Student: A phenylalanine on one strand of the target, a DUF3127 domain-containing protein, sits amid several side chains of this nanobody. How do edits there and elsewhere affect the design?

The target sequence is: MNCEAEGKILVALPTTNGQTKTGKDWQKKEFVLETIERFPLRMKFSMISFDGPVEDAPSVDEKVRVRFTVEAREINGKWYNDVRAYQVEKLS

The starting nanobody is: EVQLVESGGGLVQPGRSLTLSCAASGFRIGLWLMGWYRQAPGKQRELVAAIYLVRIKYADSVKGRFTISRDNAKNSIYLQMNSLRPEDTALYYCAADYLPYDDEYWGQGTQVTVSS

Predicted structure:
């Protein structure tokens, strides 16, 4: 499922770093996007990298176009949506 | 059901080339960390090459000789192995990981033997 949203970065959450069981380093950055419209909506999304930092991460207050996927995951009987960006384009 | 099926292994002479394939089913590979690992007898399993989006990583021992590629339409990854050496002899595994959840799936492996 390929999705797209435009908006302004409202929040940049703390960066998380970790390592898989096979020793691959990963970094996760999470953001809250607020749409630019009459009744704004908010979307939390993540950017993931392996073997290095997340590239092209946006700053708070930047206008962006986010291309993302949504994939549901089950954890302990509860279902969660993983909203993951594969491209973040800065808009002037 | 997630499934990874490797193929293309075999016995080859040093200096020759071999192409491994891994077909994935039960998920679309596009946003998964896909990789090739190998395990030689008496050694630990080691990363050979991994691909995530546009980022690719190779083990130092294979840089310049091996190339990982991805074909999303065929839901497959490949490993082109050039200039093969006896130390490349190993059981080669395809692996898929949905970061950061450490949600790993592995193929059964395909044997590559390089003998002089």
């Amino acid at each position: 499922m390929n999705c797209e949203a435009e908006g302004k970065i409202l929040v940049a959450l703390p960066t998380t770093n970790g390592q898989t069981k096979t020793g691959k380093d990963w970094q996760k950055k999470e953001f809250v996007l607020e749409t630019i419209e009459r009744f704004p909506l908010r979307m939390k999304f993540s950017m993931i990298s392996f073997d290095g930092p997340v590239e092209d991460a946006p700053s708070v207050d930047e206008k962006v176009r986010v291309r993302f996927t949504v994939e549901a995951r089950e954890i302990n009987g509860k279902w969660y949506n993983d909203v993951r960006a594969y491209q973040v384009e800065k808009l002037s | 059901e997630v499934q990874l099926v490797e193929s293309g292994g075999g016995l080859v002479q040093p200096g020759r080339s071999l192409t491994l394939s891994c077909a994935a089913s039960g998920f679309r590979i596009g946003l998964w960390l896909m990789g090739w690992y190998r395990q030689a007898p008496g050694k630990q399993r080691e990363l050979v090459a991994a691909i995530y989006l546009v980022r690719i990583k190779y083990a130092d021992s294979v840089k310049g000789r091996f190339t990982i590629s991805r074909d999303n339409a065929k839901n497959s990854i490949y490993l082109q192995m050039n200039s093969l050496r006896p130390e490349d002899t190993a059981l080669y595994y395809c692996a898929a990981d949905y970061l950061p959840y450490d949600d790993e799936y592995w193929g059964q492996g395909t044997q590559v033997t390089v003998s002089s």

Tutor: That is target Phe50, with each chain numbered sequentially rather than by an antibody scheme. All the structures and binding effects here come from computation, not measurement. Each trial edits the best design so far, called the reference, and is compared with it.

Student: R55Q changes binder Arg55 in CDR2, which touches target Phe50 and Gly52, hydrogen-bonds to the Asp51 backbone and forms a salt bridge with Glu55. What is the consequence for binding?

Tutor: Predicted binding is about the same, so the start remains the reference. Glutamine gives up the salt bridge but hydrogen-bonds to target Ser49 and the Phe50 backbone, which may compensate.

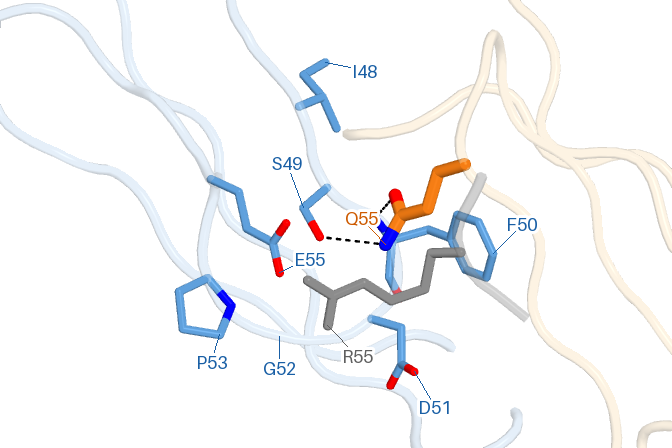
R55Q is shown near target Ser49, Phe50 and Glu55, with the old side chain gray, the new one orange and target residues blue. Only one of the repeated predictions is pictured each time, with dashes for its possible hydrogen bonds; the text follows the consensus of the predictions, so the two can differ.

Student: R55Q+P100G also replaces binder Pro100, which rests against target Trp26 from CDR3. Is this a poorer binder than the reference?

Tutor: Yes, it is predicted to be poorer, and no reliable pose emerges. Since R55Q alone is neutral here, glycine is the likely cause, perhaps because it removes the proline ring and loosens the loop.

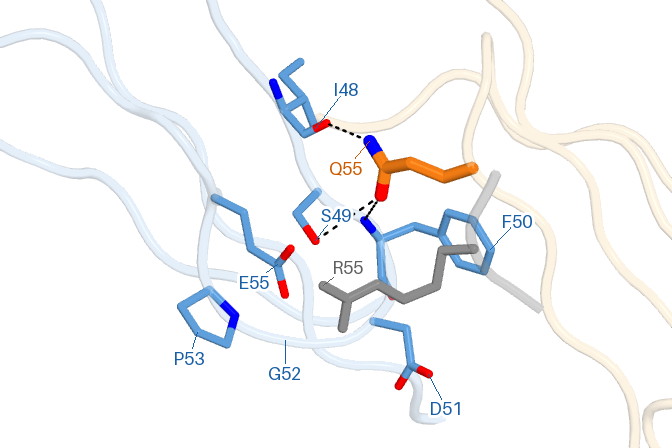
The R55Q edit of this pair appears with target Phe50, Asp51 and Glu55.

Student: D97T changes binder Asp97 in CDR3, which only grazes target Thr20 and Lys24. If built, would it beat the reference?

Tutor: Most likely, by the prediction, and it becomes the reference. Thr97 packs against target Lys24, while binder Leu99 gains contact with target Phe50 and binder Pro100 gains a backbone hydrogen bond to target Trp26. Threonine's methyl group may suit the lysine's hydrocarbon stem and help seat the loop.

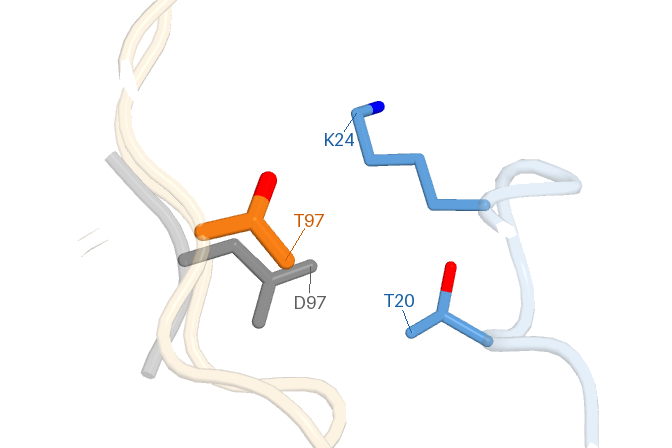
D97T is shown beside target Thr20 and Lys24.

Student: With Thr97 in place, binder Arg55 bonds to the backbone of target Phe50, Asp51 and Pro53 and pairs with Glu55. How does predicted affinity change with R55Q now?

Tutor: Predicted affinity falls. Glutamine again bonds to target Ser49 and Phe50, but the pose shifts, and the binder loses both the Thr97 packing and the Pro100 hydrogen bond. An edit that is neutral in one background can cost in another, here apparently by undoing contacts that come with D97T.

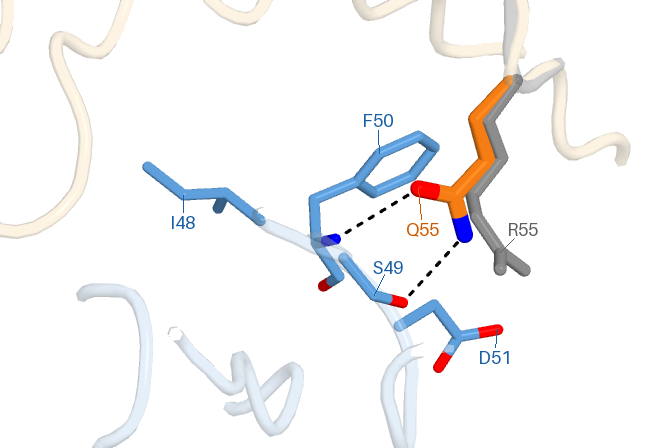
R55Q is shown near target Ser49, Phe50 and Asp51, with the old binder laid onto the new pose.

Student: In L33I+L99F, binder Leu33 of CDR1 starts out against target Lys24 and Phe50. Binder Leu99 touches target Trp26 and Phe50, and its backbone bonds to Arg84. Which way, if any, does binding move?

Tutor: Sharply downward in the prediction, with no dependable pose. Both leucines may need their particular shape beside target Phe50, but this pair cannot separate their effects.

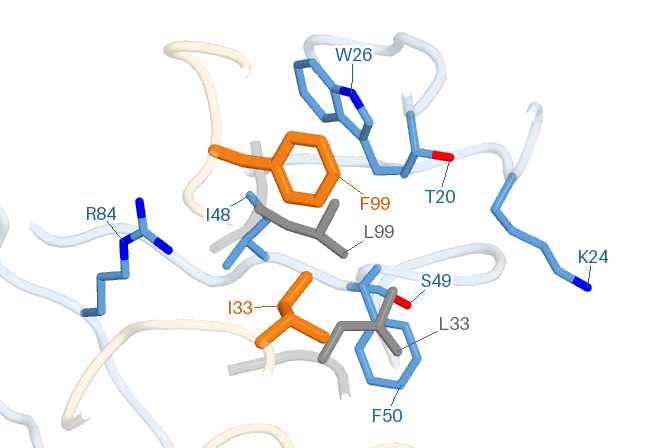
L33I+L99F appears among target Lys24, Trp26, Phe50 and Arg84.

Student: Y98T replaces binder Tyr98 in CDR3, which lies against target Arg73 and Arg84 and hydrogen-bonds to Asp82. True or false: it binds less tightly than the reference.

Tutor: True, it is predicted to bind far less tightly. Its placement is too uncertain to read contacts from, but a short, neutral, branched side chain may offer the two arginines little.

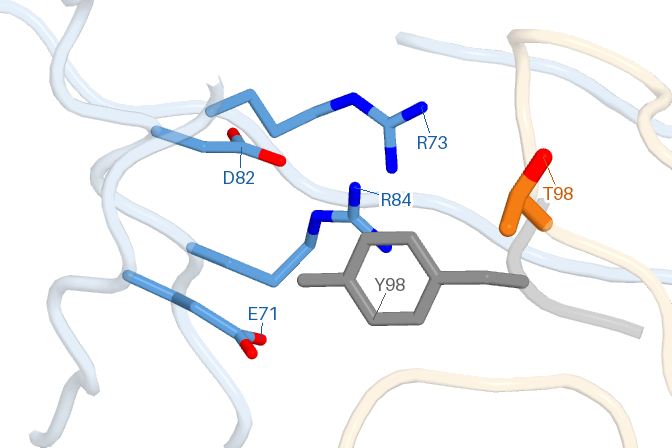
Y98T is shown with target Glu71, Arg73, Asp82 and Arg84.

Student: Y52W alters binder Tyr52 in CDR2, which covers target Ile48, Ser49 and Phe50 and hydrogen-bonds to Arg84. How would you sum up the effect?

Tutor: Reduced binding is predicted. Tryptophan covers the same three residues and bonds to the target Ile48 backbone instead of Arg84. Binder Lys57 loses contact with target Phe50, and binder Tyr98 with target Arg73, so the larger ring may unsettle packing elsewhere.

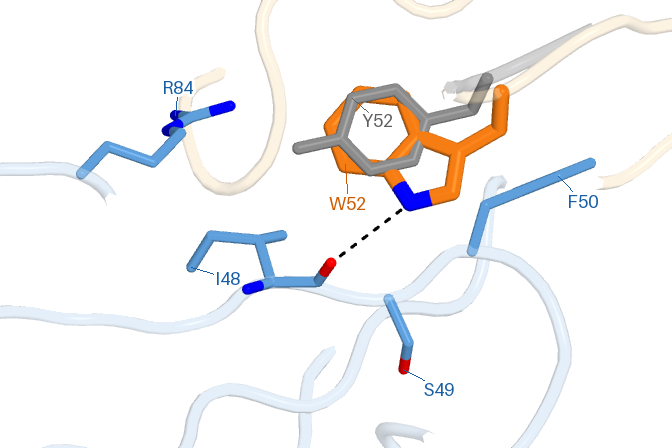
Y52W appears beside target Ile48, Ser49, Phe50 and Arg84.

Student: L99F now comes alone, replacing the binder leucine that meets target Trp26 and Phe50. Is that a poorer binder?

Tutor: Yes, far poorer in the prediction, and without a trustworthy pose. This edit could account for the drop with L33I+L99F by itself. Aromatic neighbours need not welcome another ring, and the space probably fits leucine better.

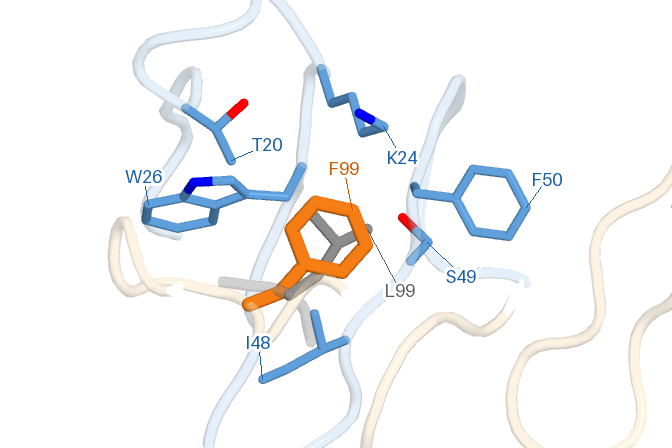
L99F is shown among target Trp26, Ile48 and Phe50.

Student: Y101L+D102K changes two CDR3 residues. Binder Tyr101 leans on target Arg73, and binder Asp102 touches target Lys21 and bonds to its backbone. Would this variant outdo the reference?

Tutor: Probably not; it is expected to fall far short, and its binding mode is unresolved. Lysine may be repelled by target Lys21, and leucine lacks a flat face for Arg73, but neither edit is isolated.

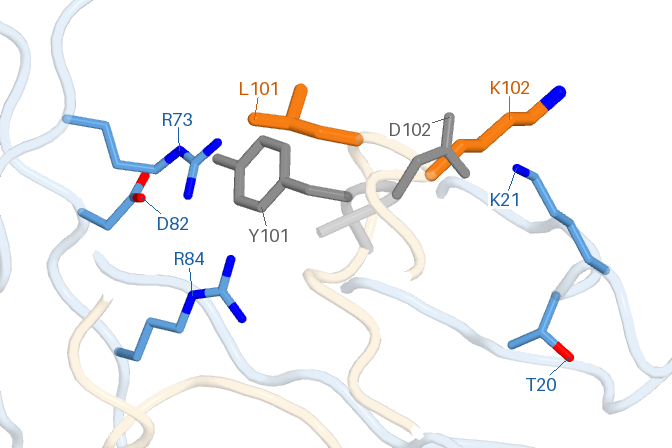
Y101L+D102K appears with target Thr20, Lys21, Arg73 and Asp82.

Student: L33Y puts tyrosine where binder Leu33 contacts target Lys24 and Phe50. What happens to predicted affinity?

Tutor: Predicted affinity falls steeply. No convincing complex is available to inspect, though the ring may be too bulky for the space between those residues.

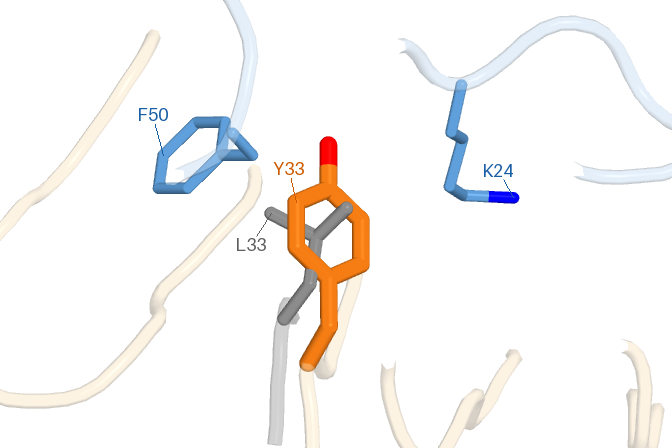
L33Y is shown with target Lys24 and Phe50.

Student: L33R puts arginine at that same spot, by target Lys24 and Phe50. In what direction, if any, does binding go?

Tutor: Far downward, as modelled, again with no settled pose. A positive charge beside target Lys24 may hurt, and together with tyrosine the result suggests a need for a compact, nonpolar side chain.

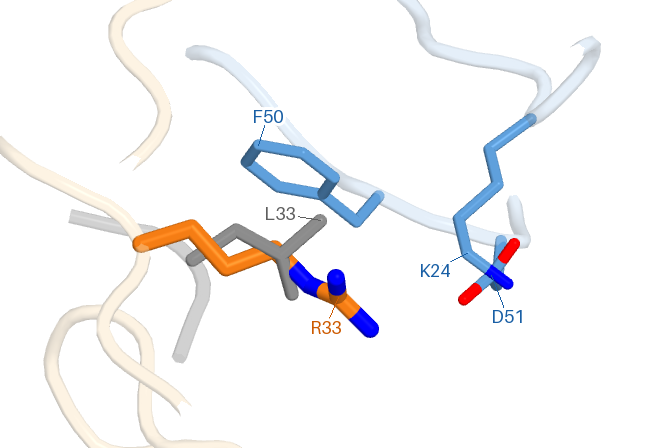
L33R appears near target Lys24, Phe50 and Asp51.

Student: Y98G exchanges binder Tyr98, the contact for target Arg73, Asp82 and Arg84, for glycine. True or false: binding is less tight.

Tutor: True, and by a large predicted margin. The pose is uncertain, but glycine has no side chain to offer this charged patch and may make CDR3 too flexible.

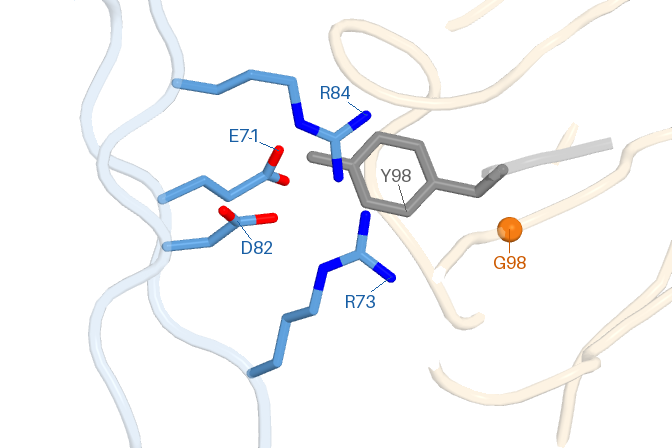
Y98G is shown by target Glu71, Arg73, Asp82 and Arg84.

Student: R55N+P100A changes binder Arg55, with its backbone bonds and bridge to target Glu55, and binder Pro100, which touches target Trp26 and Ile48 and bonds to Trp26. What is the binding consequence?

Tutor: Predicted binding is reduced. Asn55 makes no lasting target contact, and Ala100 still touches Trp26 but loses the hydrogen bond. Asparagine is probably too short to reach arginine's partners, although either edit could contribute.

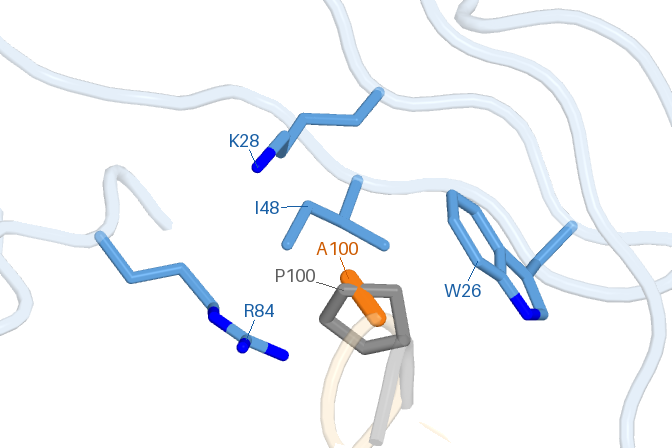
The P100A edit of this pair appears with target Trp26 and Ile48.

Student: Y98H puts histidine in place of binder Tyr98, facing target Arg73, Asp82 and Arg84. Is it a poorer binder?

Tutor: No, it is predicted to be about equivalent, so the D97T design stays the reference. His98 only brushes target Glu71, Arg73 and Arg84, but binder Tyr101 takes over the hydrogen bond to target Asp82. That may offset the lost contacts, and a polar ring may preserve the loop's shape.

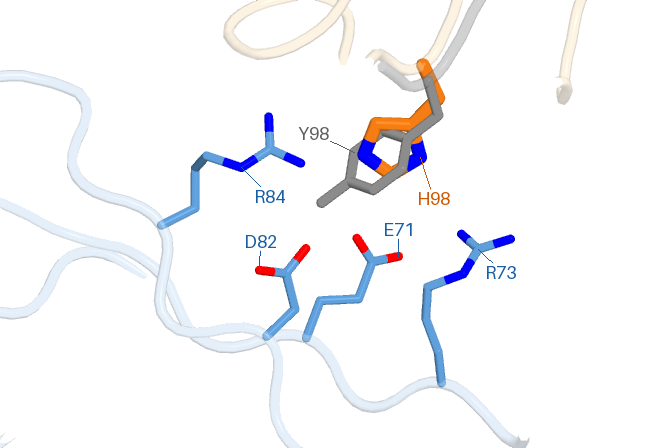
Y98H is shown among target Glu71, Arg73, Asp82 and Arg84.

Student: Y52I replaces binder Tyr52, which spans target Ile48 to Phe50 and bonds to Arg84. Assuming it were built, would it beat the reference?

Tutor: Probably not; predicted binding is far weaker. Ile52 touches only target Phe50, and binder Arg55 loses its bonds to the target backbone. Isoleucine seems to lack the reach and polar tip useful along this strand.

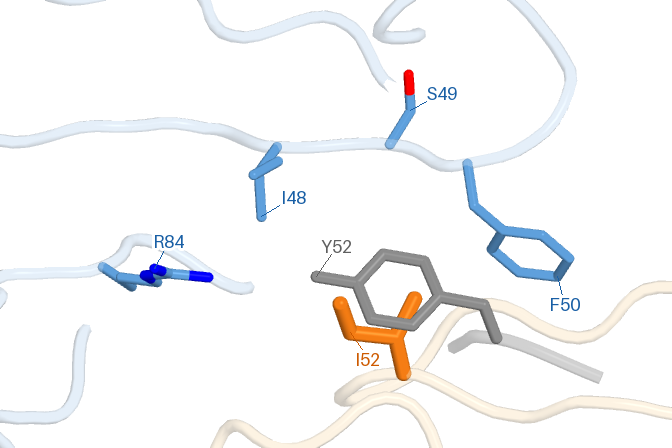
Y52I appears with target Ile48, Ser49, Phe50 and Arg84.

Student: L31M+Y52R changes that same tyrosine along with binder Leu31 in CDR1, which touches target Thr69. How does predicted affinity respond?

Tutor: Predicted affinity rises, and both edits join D97T in the reference. Met31 lies against target Arg84 and Tyr86. Arg52 touches target Ile48 and Phe50 and bonds to the Ile48 backbone, though it sits near the like charge of Arg84. Binder Arg55 also gains contacts, while binder Tyr98 lets go of target Arg73 and Asp82. Long, flexible side chains may fit this surface better, but neither edit can take the credit alone.

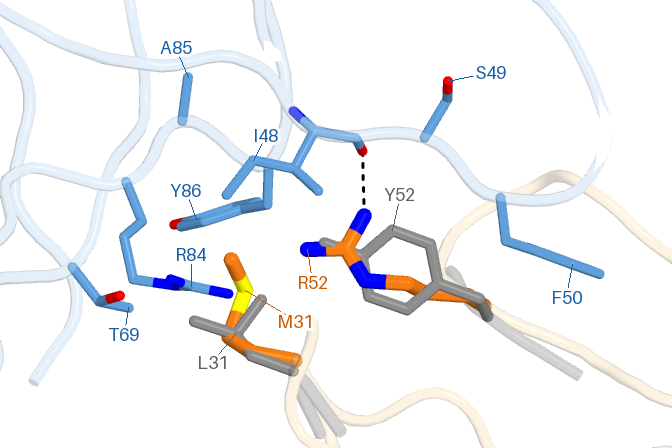
L31M+Y52R is shown with target Ile48, Phe50, Thr69, Arg84 and Tyr86.

Student: R55Y replaces binder Arg55, which now bonds to the target backbone from Phe50 through Pro53 and still pairs with Glu55. Which way, if any, does binding shift?

Tutor: Steeply downward in the prediction, leaving no credible pose. Tyrosine presumably cannot reproduce arginine's combination of positive charge and several hydrogen-bond donors.

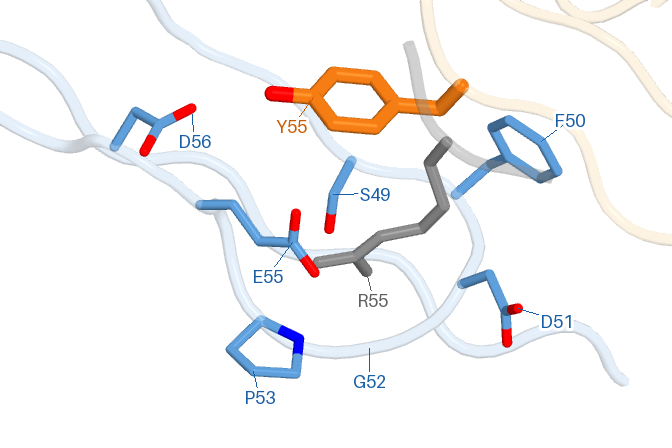
R55Y appears beside target Phe50, Asp51, Gly52, Pro53 and Glu55.

Student: I51W+R55D changes that arginine and binder Ile51 in CDR2, which scarcely reaches target Phe50. True or false: this binds less tightly than the reference.

Tutor: True, far less tightly as computed, and the binder cannot be placed reliably. Aspartate may be repelled by target Asp51 and Glu55, and tryptophan may distort CDR2. Their shares of the loss are unknown.

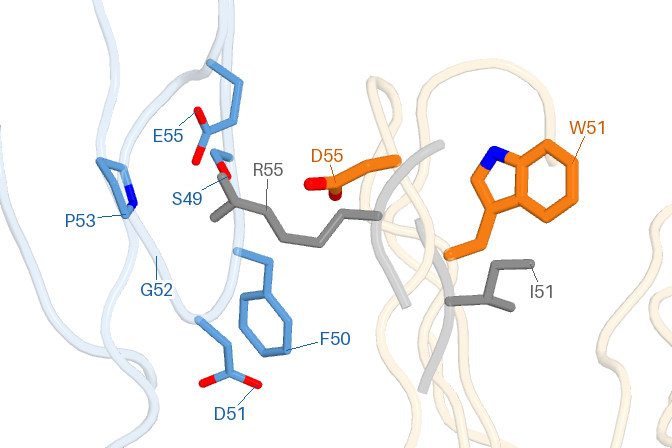
I51W+R55D is shown near target Phe50, Asp51 and Glu55.

Student: Y98D replaces binder Tyr98, which in this reference touches and hydrogen-bonds to target Glu71 and Arg84. What is the effect on binding?

Tutor: Enhanced binding is predicted, and Y98D enters the reference. Asp98 forms salt bridges with target Arg73 and Arg84, apparently outweighing its closeness to the negative Glu71. The like-charge encounter between binder Arg52 and target Arg84 also disappears. Charge may explain why this small residue succeeds where threonine and glycine do not, though those trials use an earlier reference.

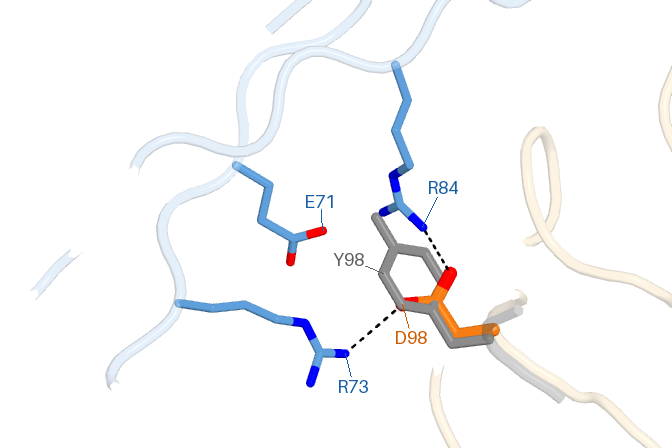
Y98D appears with target Glu71, Arg73 and Arg84.

Student: Which design is best overall?

Tutor: The one carrying L31M+Y52R+D97T+Y98D. Its predicted binding is far better than the start's, and its modelled interface is moderately confident.

Its sequence is: EVQLVESGGGLVQPGRSLTLSCAASGFRIGMWLMGWYRQAPGKQRELVAAIRLVRIKYADSVKGRFTISRDNAKNSIYLQMNSLRPEDTALYYCAATDLPYDDEYWGQGTQVTVSS

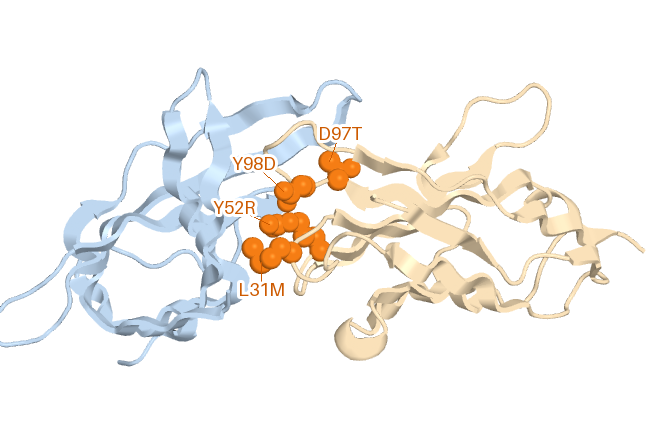
The whole final complex shows the target in pale blue and the binder in pale orange, with side chains that differ from the start as orange spheres.

Student: What does this target want from a binder?

Tutor: The predictions favor a closely fitted nonpolar centre with matched charges around it. In the centre, binder Leu33 and Leu99 flank target Phe50, binder Pro100 meets target Trp26, and binder Thr97 rests on target Lys24. Around it, they favor binder Arg55 for the backbone and Glu55 of the target's acidic loop, and binder Asp98 for target Arg73 and Arg84. Binder position 52 seems to suit a long side chain with a polar tip, with Arg52 and Met31 favored as a pair.

The predictions argue against aromatic rings at binder positions 33 and 99, arginine at 33, isoleucine or tryptophan at 52, and glycine or threonine at 98. They also discourage giving up Arg55 once Thr97 is present. Binder Pro100, Tyr101 and Asp102 look worth keeping, though that evidence comes only from paired edits.